Substitutions in a minibinder designed against elongation factor 1-beta

The target was elongation factor 1-beta from Candidatus Bathyarchaeota.

Target sequence: MGSVIIAYKIFPTDININFDDLKKKIEKSLPKSASIHGYGEEPIAYGLKALIAHIKFPENETGILDELEKELEGISEISQVQTIMVRRIIR

Starting binder sequence: MTLEELKRAFIDLIERFQSDDPEVMEGLDKFKAGVGLKTSEDTVMAMIGIVQLAAEKAKGFPGKKEEEWRRAHRRFMRKLNSFAAEQKALQ

Computed backbone of the complex, before any changes:
């Protein structure tokens, strides 16, 4: 049974948002079958930056993409979420 | 979105929520007068600085006003982040 990894680009609402605190909120909001695969940061411009979150979940989870986007966009410290990449890991 | 559209959204945000705060409004007045704003980068950095000050002042808002501020602030930051990302892509 394979897994899916989604890379999200997550834009905070405030330049002063602590990314460690934001990561904790993201982790609390994940569906039970999803887990964090990894994090990154991407500078944008003007001192603004985005958090990159790689989230892993089982391939057989129907509807989990909609749930993930809904949960992430519901976090008050997030202004926007963009899906960058979706890939399958066959294992 | 253009820089002028972003500036208009910024001014609307500050005037709607911060019109009674002399420190924030002094910053807005200088911004409208173009004081020290030679480049588009200067203009964007000034908006970011003033919005940061406004967000700090908003911590003192009563509950309903604070909720309205958070939503409007989130909406503005989505515009700012999108503008910044578009500028980066043009480089």
């Amino acid at each position: 049974m394979g897994s899916v990894i989604i890379a999200y680009k997550i834009f905070p609402t405030d330049i002063n948002i602590n990314f460690d605190d934001l990561k904790k909120k993201i982790e609390k909001s994940l569906p039970k079958s999803a887990s964090i695969h990894g994090y990154g940061e991407e500078p944008i411009a003007y001192g603004l930056k985005a958090l990159i979150a790689h989230i892993k979940f089982p391939e057989n989870e129907t509807g989990i993409l909609d749930e993930l986007e809904k949960e992430l966009e519901g976090i008050s410290e997030i202004s926007q979420v963009q899906t960058i990449m979706v890939r399958r890991i066959i294992r | 979105m253009t820089l002028e559209e972003l500036k208009r959204a910024f001014i609307d945000l500050i005037e709607r929520f911060q019109s009674d705060d002399p420190e924030v409004m002094e910053g807005l007045d200088k911004f409208k007068a173009g004081v020290g704003l030679k480049t588009s980068e200067d203009t964007v950095m000034a908006m970011i600085g003033i919005v940061q000050l406004a967000a700090e002042k908003a911590k003192g808002f009563p509950g309903k006003k604070e909720e309205e501020w958070r939503r409007a602030h989130r909406r503005f930051m989505r515009k700012l982040n999108s503008f910044a990302a578009e500028q980066k892509a043009l480089q």

All structures and all effects of sequence changes came from computational prediction, not from measurement.

The first variant changed glutamate 41 to alanine and arginine 78 to glutamate in the starting binder, which served as the initial baseline. It came out far behind in the prediction. Binder Glu41 had rested against target Tyr46, while Arg78 had touched target Ser79 and Gln80 and hydrogen-bonded to the Ser79 backbone. The variant could not be placed reliably on the target, and neither substitution could be blamed separately.

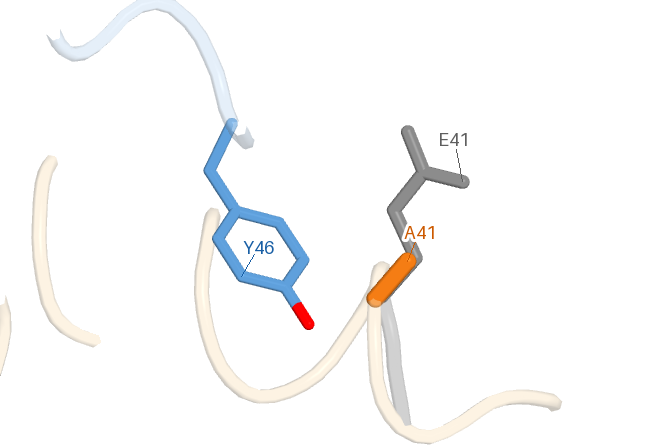
Glutamate 41 to alanine is overlaid on the baseline pose beside target Tyr46, with the old side chain gray, the new one orange and the target blue. The close-ups each come from a single predicted structure, whose polar contacts are dashed; the text goes by what most predictions agree on, which may be fewer bonds.

Changing glutamate 41 to aspartate and isoleucine 48 to alanine gave a much poorer predicted binder, with no dependable docking position. Both substitutions shortened side chains on binder helix 3 that had reached the target, Glu41 at Tyr46 and Ile48 at target Leu48. Lost packing against these aromatic and aliphatic groups was a plausible cause.

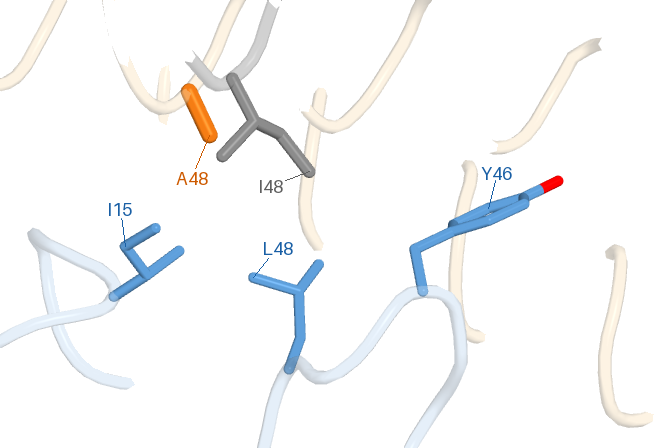
Isoleucine 48 to alanine is shown with target Ile15, Tyr46 and Leu48.

Glutamine 52 to arginine, also on helix 3, was predicted to be beneficial. Glutamine had simply leaned on target Ile15. Arginine kept that contact, hydrogen-bonded to the Ile15 backbone, and added packing and hydrogen bonds with target Asn16. Binder Val51 and His73 also gained contact with Ile15. A long side chain rich in hydrogen-bond donors probably suited the exposed polar groups of this target loop. The variant became the baseline.

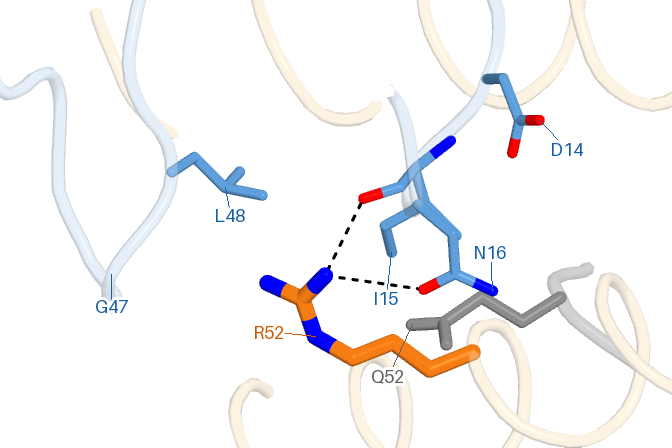
Glutamine 52 to arginine is shown near target Asp14, Ile15 and Asn16.

With asparagine 81 changed to valine on binder helix 4, predicted affinity decreased. Either residue lay against target Phe11, so that contact did not explain the difference. Elsewhere, binder Ile48 lost target Tyr46 and Leu48, and Val51 lost target Ile15, although Arg52 gained a salt bridge to target Asp14. The branched, nonpolar valine may have altered how the helices sat on the target.

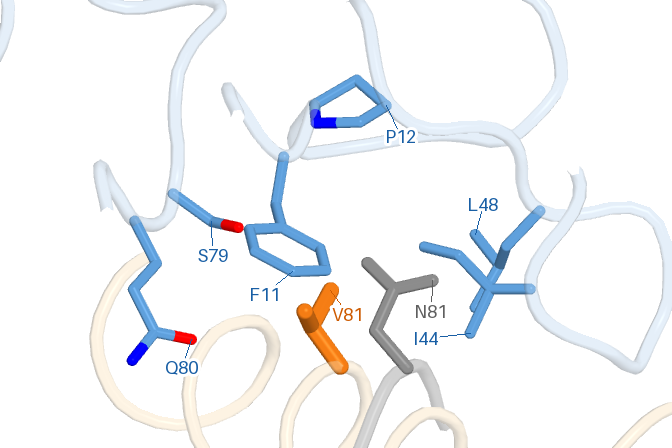
Asparagine 81 to valine appears with target Phe11, Pro12, Ser79 and Gln80.

A variant combining isoleucine 48 to leucine with arginine 78 to lysine ranked lower than the baseline. Binder Ile48 had fitted among target Ile15, Tyr46 and Leu48, whereas leucine only grazed Tyr46. Lys78 lay against target Gln80 but lacked the arginine's hydrogen bond to the backbone of target Ser79. Both substitutions were chemically conservative, yet each gave up a specific interaction, and either could have contributed.

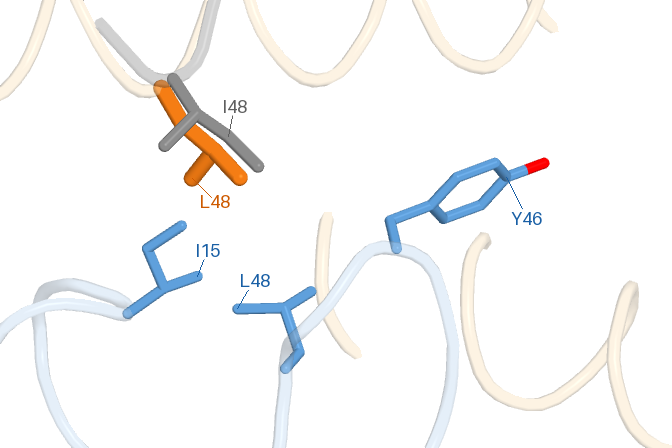
Isoleucine 48 to leucine is shown with target Ile15, Tyr46 and Leu48, the old binder overlaid on the new pose.

Pairing isoleucine 48 to leucine with arginine 52 to histidine was predicted to be deleterious. Of the isoleucine's partners, leucine retained only target Leu48. His52 hydrogen-bonded to target Asp14 and Asn16 but did not reproduce the arginine's hold on Ile15. Binder Val51 and His73 also lost interactions with Ile15, suggesting that the pair loosened the fit around this target residue.

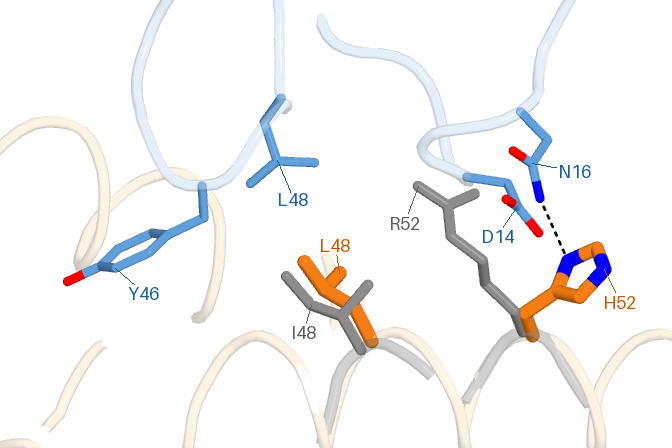
Arginine 52 to histidine and isoleucine 48 to leucine appear with target Asp14, Asn16, Tyr46 and Leu48, the old binder overlaid on the new pose.

Leucine 80 to glutamine, on helix 4, made a poorer predicted binder. The leucine had packed against target Leu48, which glutamine scarcely reached, and binder Ile48 lost contact with target Ile15 and Tyr46. A polar amide was probably a poor partner for this hydrophobic patch, and new polar contacts elsewhere did not compensate.

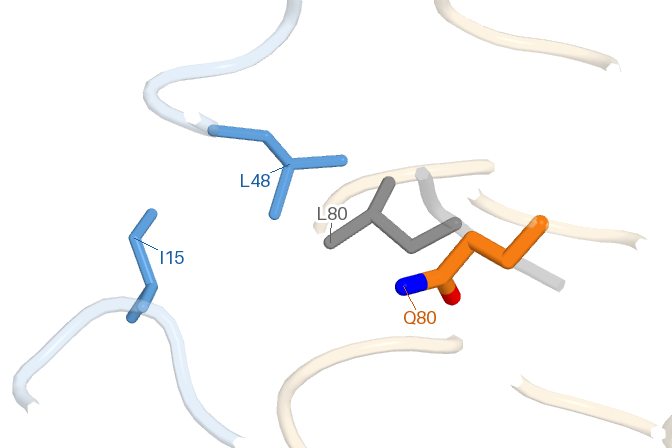
Leucine 80 to glutamine is shown beside target Ile15 and Leu48.

When methionine 77 was changed to leucine, predicted affinity increased. From helix 4, methionine had contacted target Thr13 and Ile15; leucine kept both and added Asp14. Binder Asn81 also reached target Ile44, although Arg74 and Arg78 lost hydrogen bonds to the target backbone. Leucine is less flexible than methionine and may have offered the loop a better-defined nonpolar surface. Leu77 joined Arg52 in the baseline.

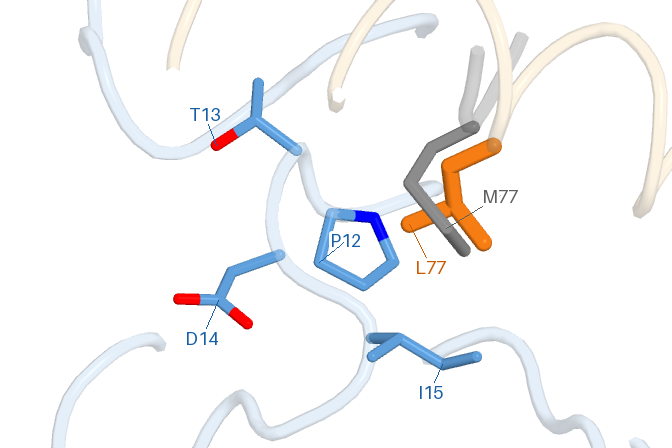
Methionine 77 to leucine appears with target Pro12, Thr13, Asp14 and Ile15.

The next variant changed serine 40 to glutamine and arginine 74 to lysine, and it came out ahead in the prediction. Binder Ser40, on helix 3, had made no consistent contact, whereas the longer glutamine hydrogen-bonded to target Tyr46. On helix 4, Lys74 preserved the arginine's charge and its packing with target Thr13 and Ser79. The new hydrogen bond offered a possible explanation, but neither substitution was tried alone. Both were carried forward.

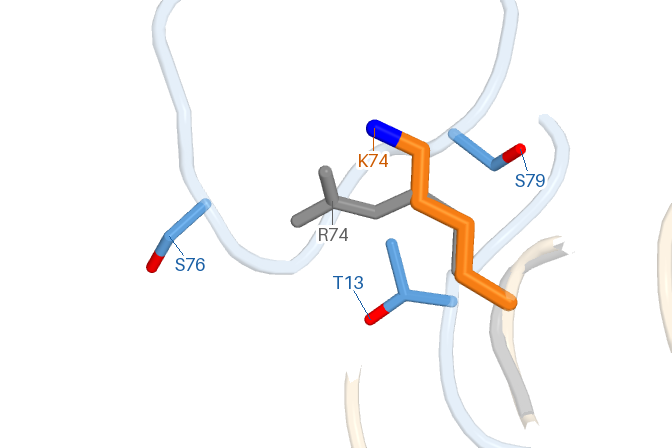
Arginine 74 to lysine is shown with target Thr13, Ser76 and Ser79.

Isoleucine 48 to leucine was then made by itself, and the variant ranked lower. Isoleucine had packed against target Tyr46 and Leu48, while leucine only brushed the latter. Binder Val51 and Arg52 both lost target Ile15, with Arg52 forming a salt bridge to target Asp14 instead. Because these isomers differ in where the side chain branches, shape seemed to matter here beyond hydrophobicity.

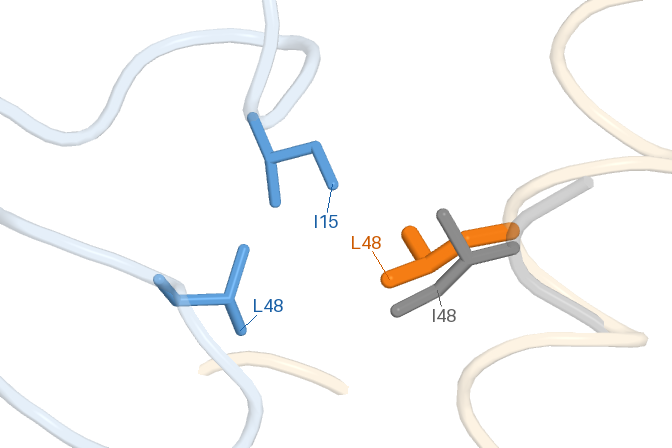
Isoleucine 48 to leucine is shown beside target Ile15 and Leu48, the old binder overlaid on the new pose.

Combining isoleucine 48 to leucine with alanine 85 to glutamate produced a better predicted binder. On helix 4, Ala85 had hardly reached target Ile44. Glutamate extended to target Phe11 and formed a salt bridge with target Lys9, despite lying near the like charge of target Glu42. Binder Leu48 made only glancing contact with target Ile15 and Tyr46. The binder also shifted, with Arg52 trading target Ile15 for Asp14 and Lys74 hydrogen-bonding to the backbone of target Glu73. Since the leucine alone had ranked lower against the same baseline, the gain was attributable to Glu85. Both substitutions entered the baseline.

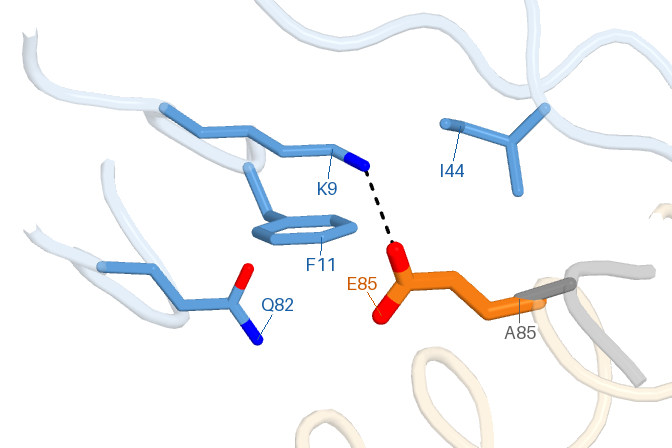
Alanine 85 to glutamate appears with target Lys9, Phe11, Ile44 and Gln82.

Changing arginine 52 to leucine and glutamate 85 to lysine was predicted to be strongly deleterious, and no reliable arrangement of the complex emerged. Leucine could not replace the salt bridge from binder Arg52 to target Asp14, and lysine put a positive charge where Glu85 had paired with target Lys9. Spoiling both charge pairings was a likely cause, though their shares could not be separated.

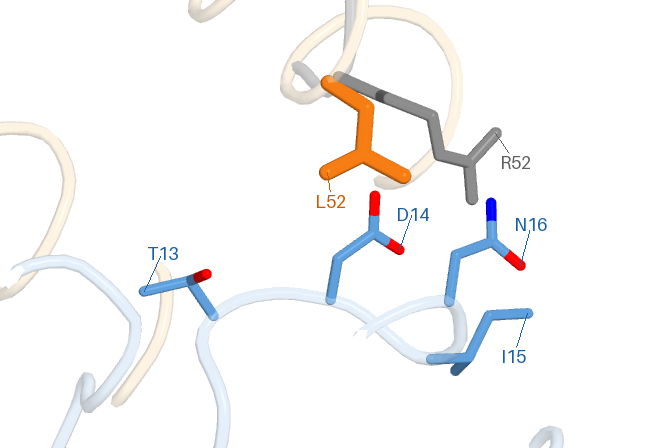
Arginine 52 to leucine is overlaid on the baseline pose near target Thr13, Asp14, Ile15 and Asn16.

With glutamate 85 to arginine as the only substitution, predicted affinity decreased sharply. Arginine still lay against target Phe11, but the salt bridge to target Lys9 was gone, and binder Arg52 no longer packed against target Asp14. A bulky positive side chain near Lys9 probably turned attraction into repulsion, consistent with the preceding lysine variant.

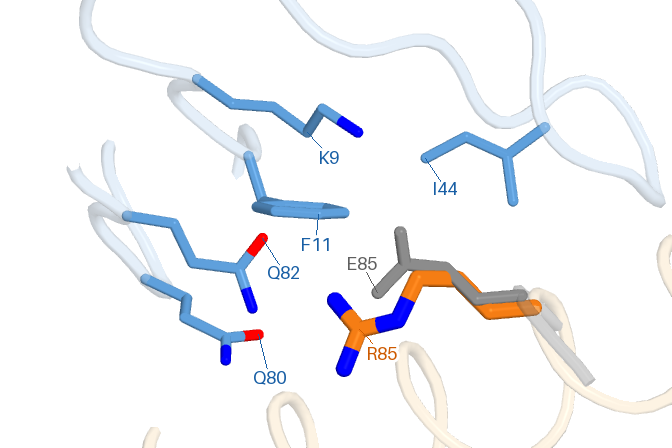
Glutamate 85 to arginine is shown among target Lys9, Phe11, Ile44, Gln80 and Gln82.

Arginine 52 to lysine together with glutamate 85 to leucine came out behind in the prediction. Binder Lys52 kept both the packing and the salt bridge with target Asp14. Leu85 gave up target Lys9 and settled against target Phe11 and Ile44. The cost could have come from the leucine's fit or from lysine's more limited hydrogen bonding; the contacts did not settle which.

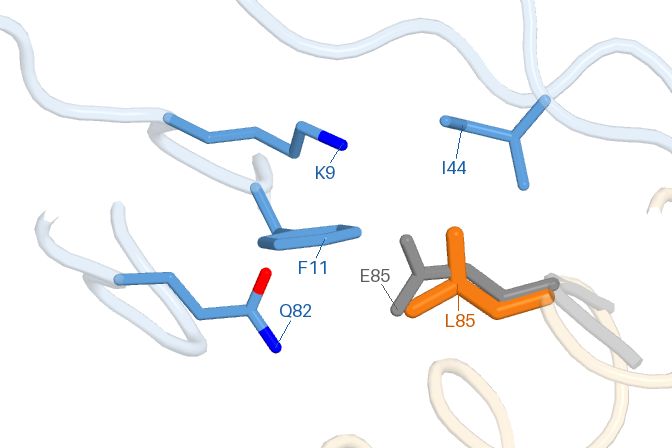
Glutamate 85 to leucine appears beside target Lys9, Phe11, Ile44 and Gln82.

Glutamate 85 to valine was predicted to be neutral, and the baseline kept glutamate. Valine maintained contact with target Phe11 without any salt bridge to Lys9, so that bridge was evidently dispensable. Its loss may have been offset by removing a negative charge near target Glu42. Taken together, the variants suggested that binder position 85 mainly needed to reach Phe11 without bringing a positive charge.

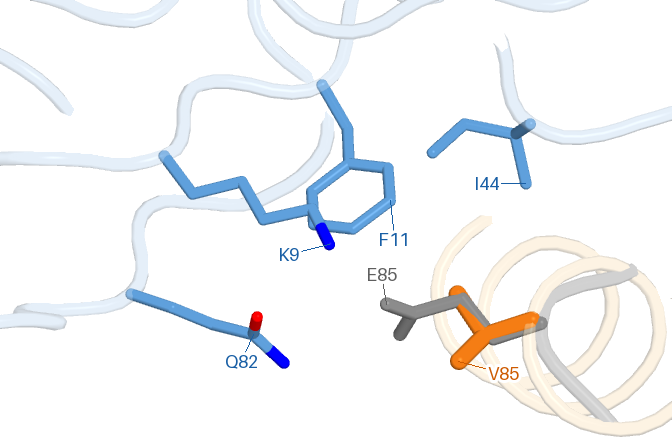
Glutamate 85 to valine is shown with target Lys9, Phe11, Ile44 and Gln82.

A variant changing leucine 48 to tyrosine and lysine 88 to tyrosine ranked far lower. On helix 4, Lys88 had formed a salt bridge with target Glu42, hydrogen-bonded to the backbone of Pro43 and lain along Ile44. Tyrosine kept only the Ile44 contact. Binder Tyr48 skimmed target Thr13, Asp14, Ile15 and Leu48 without packing firmly. Both the loss of the lysine's polar interactions and a poorly seated ring at position 48 were plausible causes.

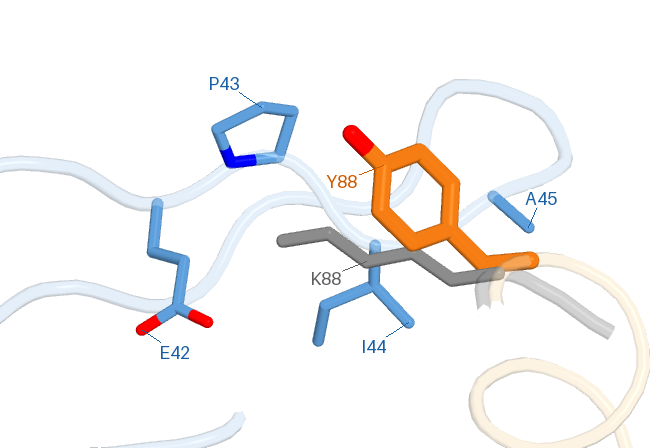
Lysine 88 to tyrosine appears with target Glu42, Pro43, Ile44 and Ala45.

Glutamate 41 to glutamine left predicted affinity about the same and was not carried forward. Both side chains rested against target Tyr46. Since they are similar in size, binder position 41 appeared to contribute through packing more than through charge.

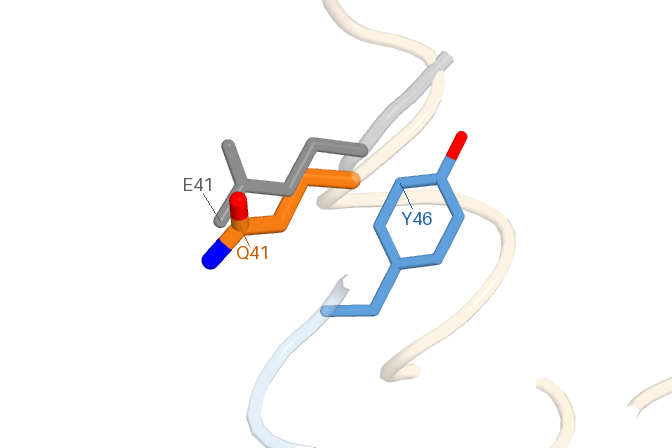
Glutamate 41 to glutamine is shown beside target Tyr46.

The best design overall carried serine 40 to glutamine, isoleucine 48 to leucine, glutamine 52 to arginine, arginine 74 to lysine, methionine 77 to leucine and alanine 85 to glutamate. It was a far better predicted binder than the starting design, and its interface was modelled with confidence.

Final binder sequence: MTLEELKRAFIDLIERFQSDDPEVMEGLDKFKAGVGLKTQEDTVMAMLGIVRLAAEKAKGFPGKKEEEWRRAHKRFLRKLNSFAEEQKALQ

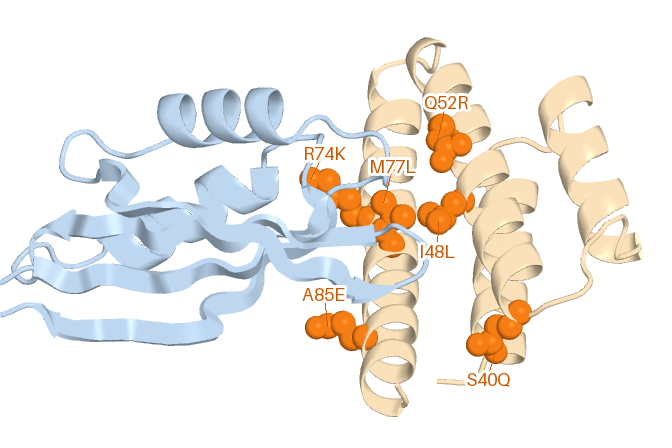
The whole final complex is shown with the target pale blue, the binder pale orange and the side chains that differ from the start as orange spheres.

The predictions favored a binder that surrounded target Tyr46, with packing from Glu41, Val44, Met45, Phe83, Ala84 and Gln87 and a hydrogen bond from Gln40. Glutamine served as well as glutamate at position 41. Facing the target loop from Thr13 to Asn16, they favored arginine at binder position 52 and leucine at 77. Nearby, binder Lys74 donated hydrogen bonds to the target backbone, Arg78 lay against target Gln80, and Asn81 combined contact with target Phe11 and hydrogen bonds to Ser79 and Gln80. Over the target strands, the preferred residues were glutamate or valine at binder position 85, reaching Phe11, and lysine at 88, paired with target Glu42.

The predictions disfavored arginine at binder position 85, valine at 81 and glutamine in place of the hydrophobic Leu80. At position 48, isoleucine ranked higher than leucine in the only direct comparison, even though the best design carried leucine. Variants that shortened binder residue 41, reversed the charge at 78 or 85, or put leucine at 52 or tyrosine at 48 and 88 ranked far lower, but apart from Arg85 those warnings rested on paired substitutions.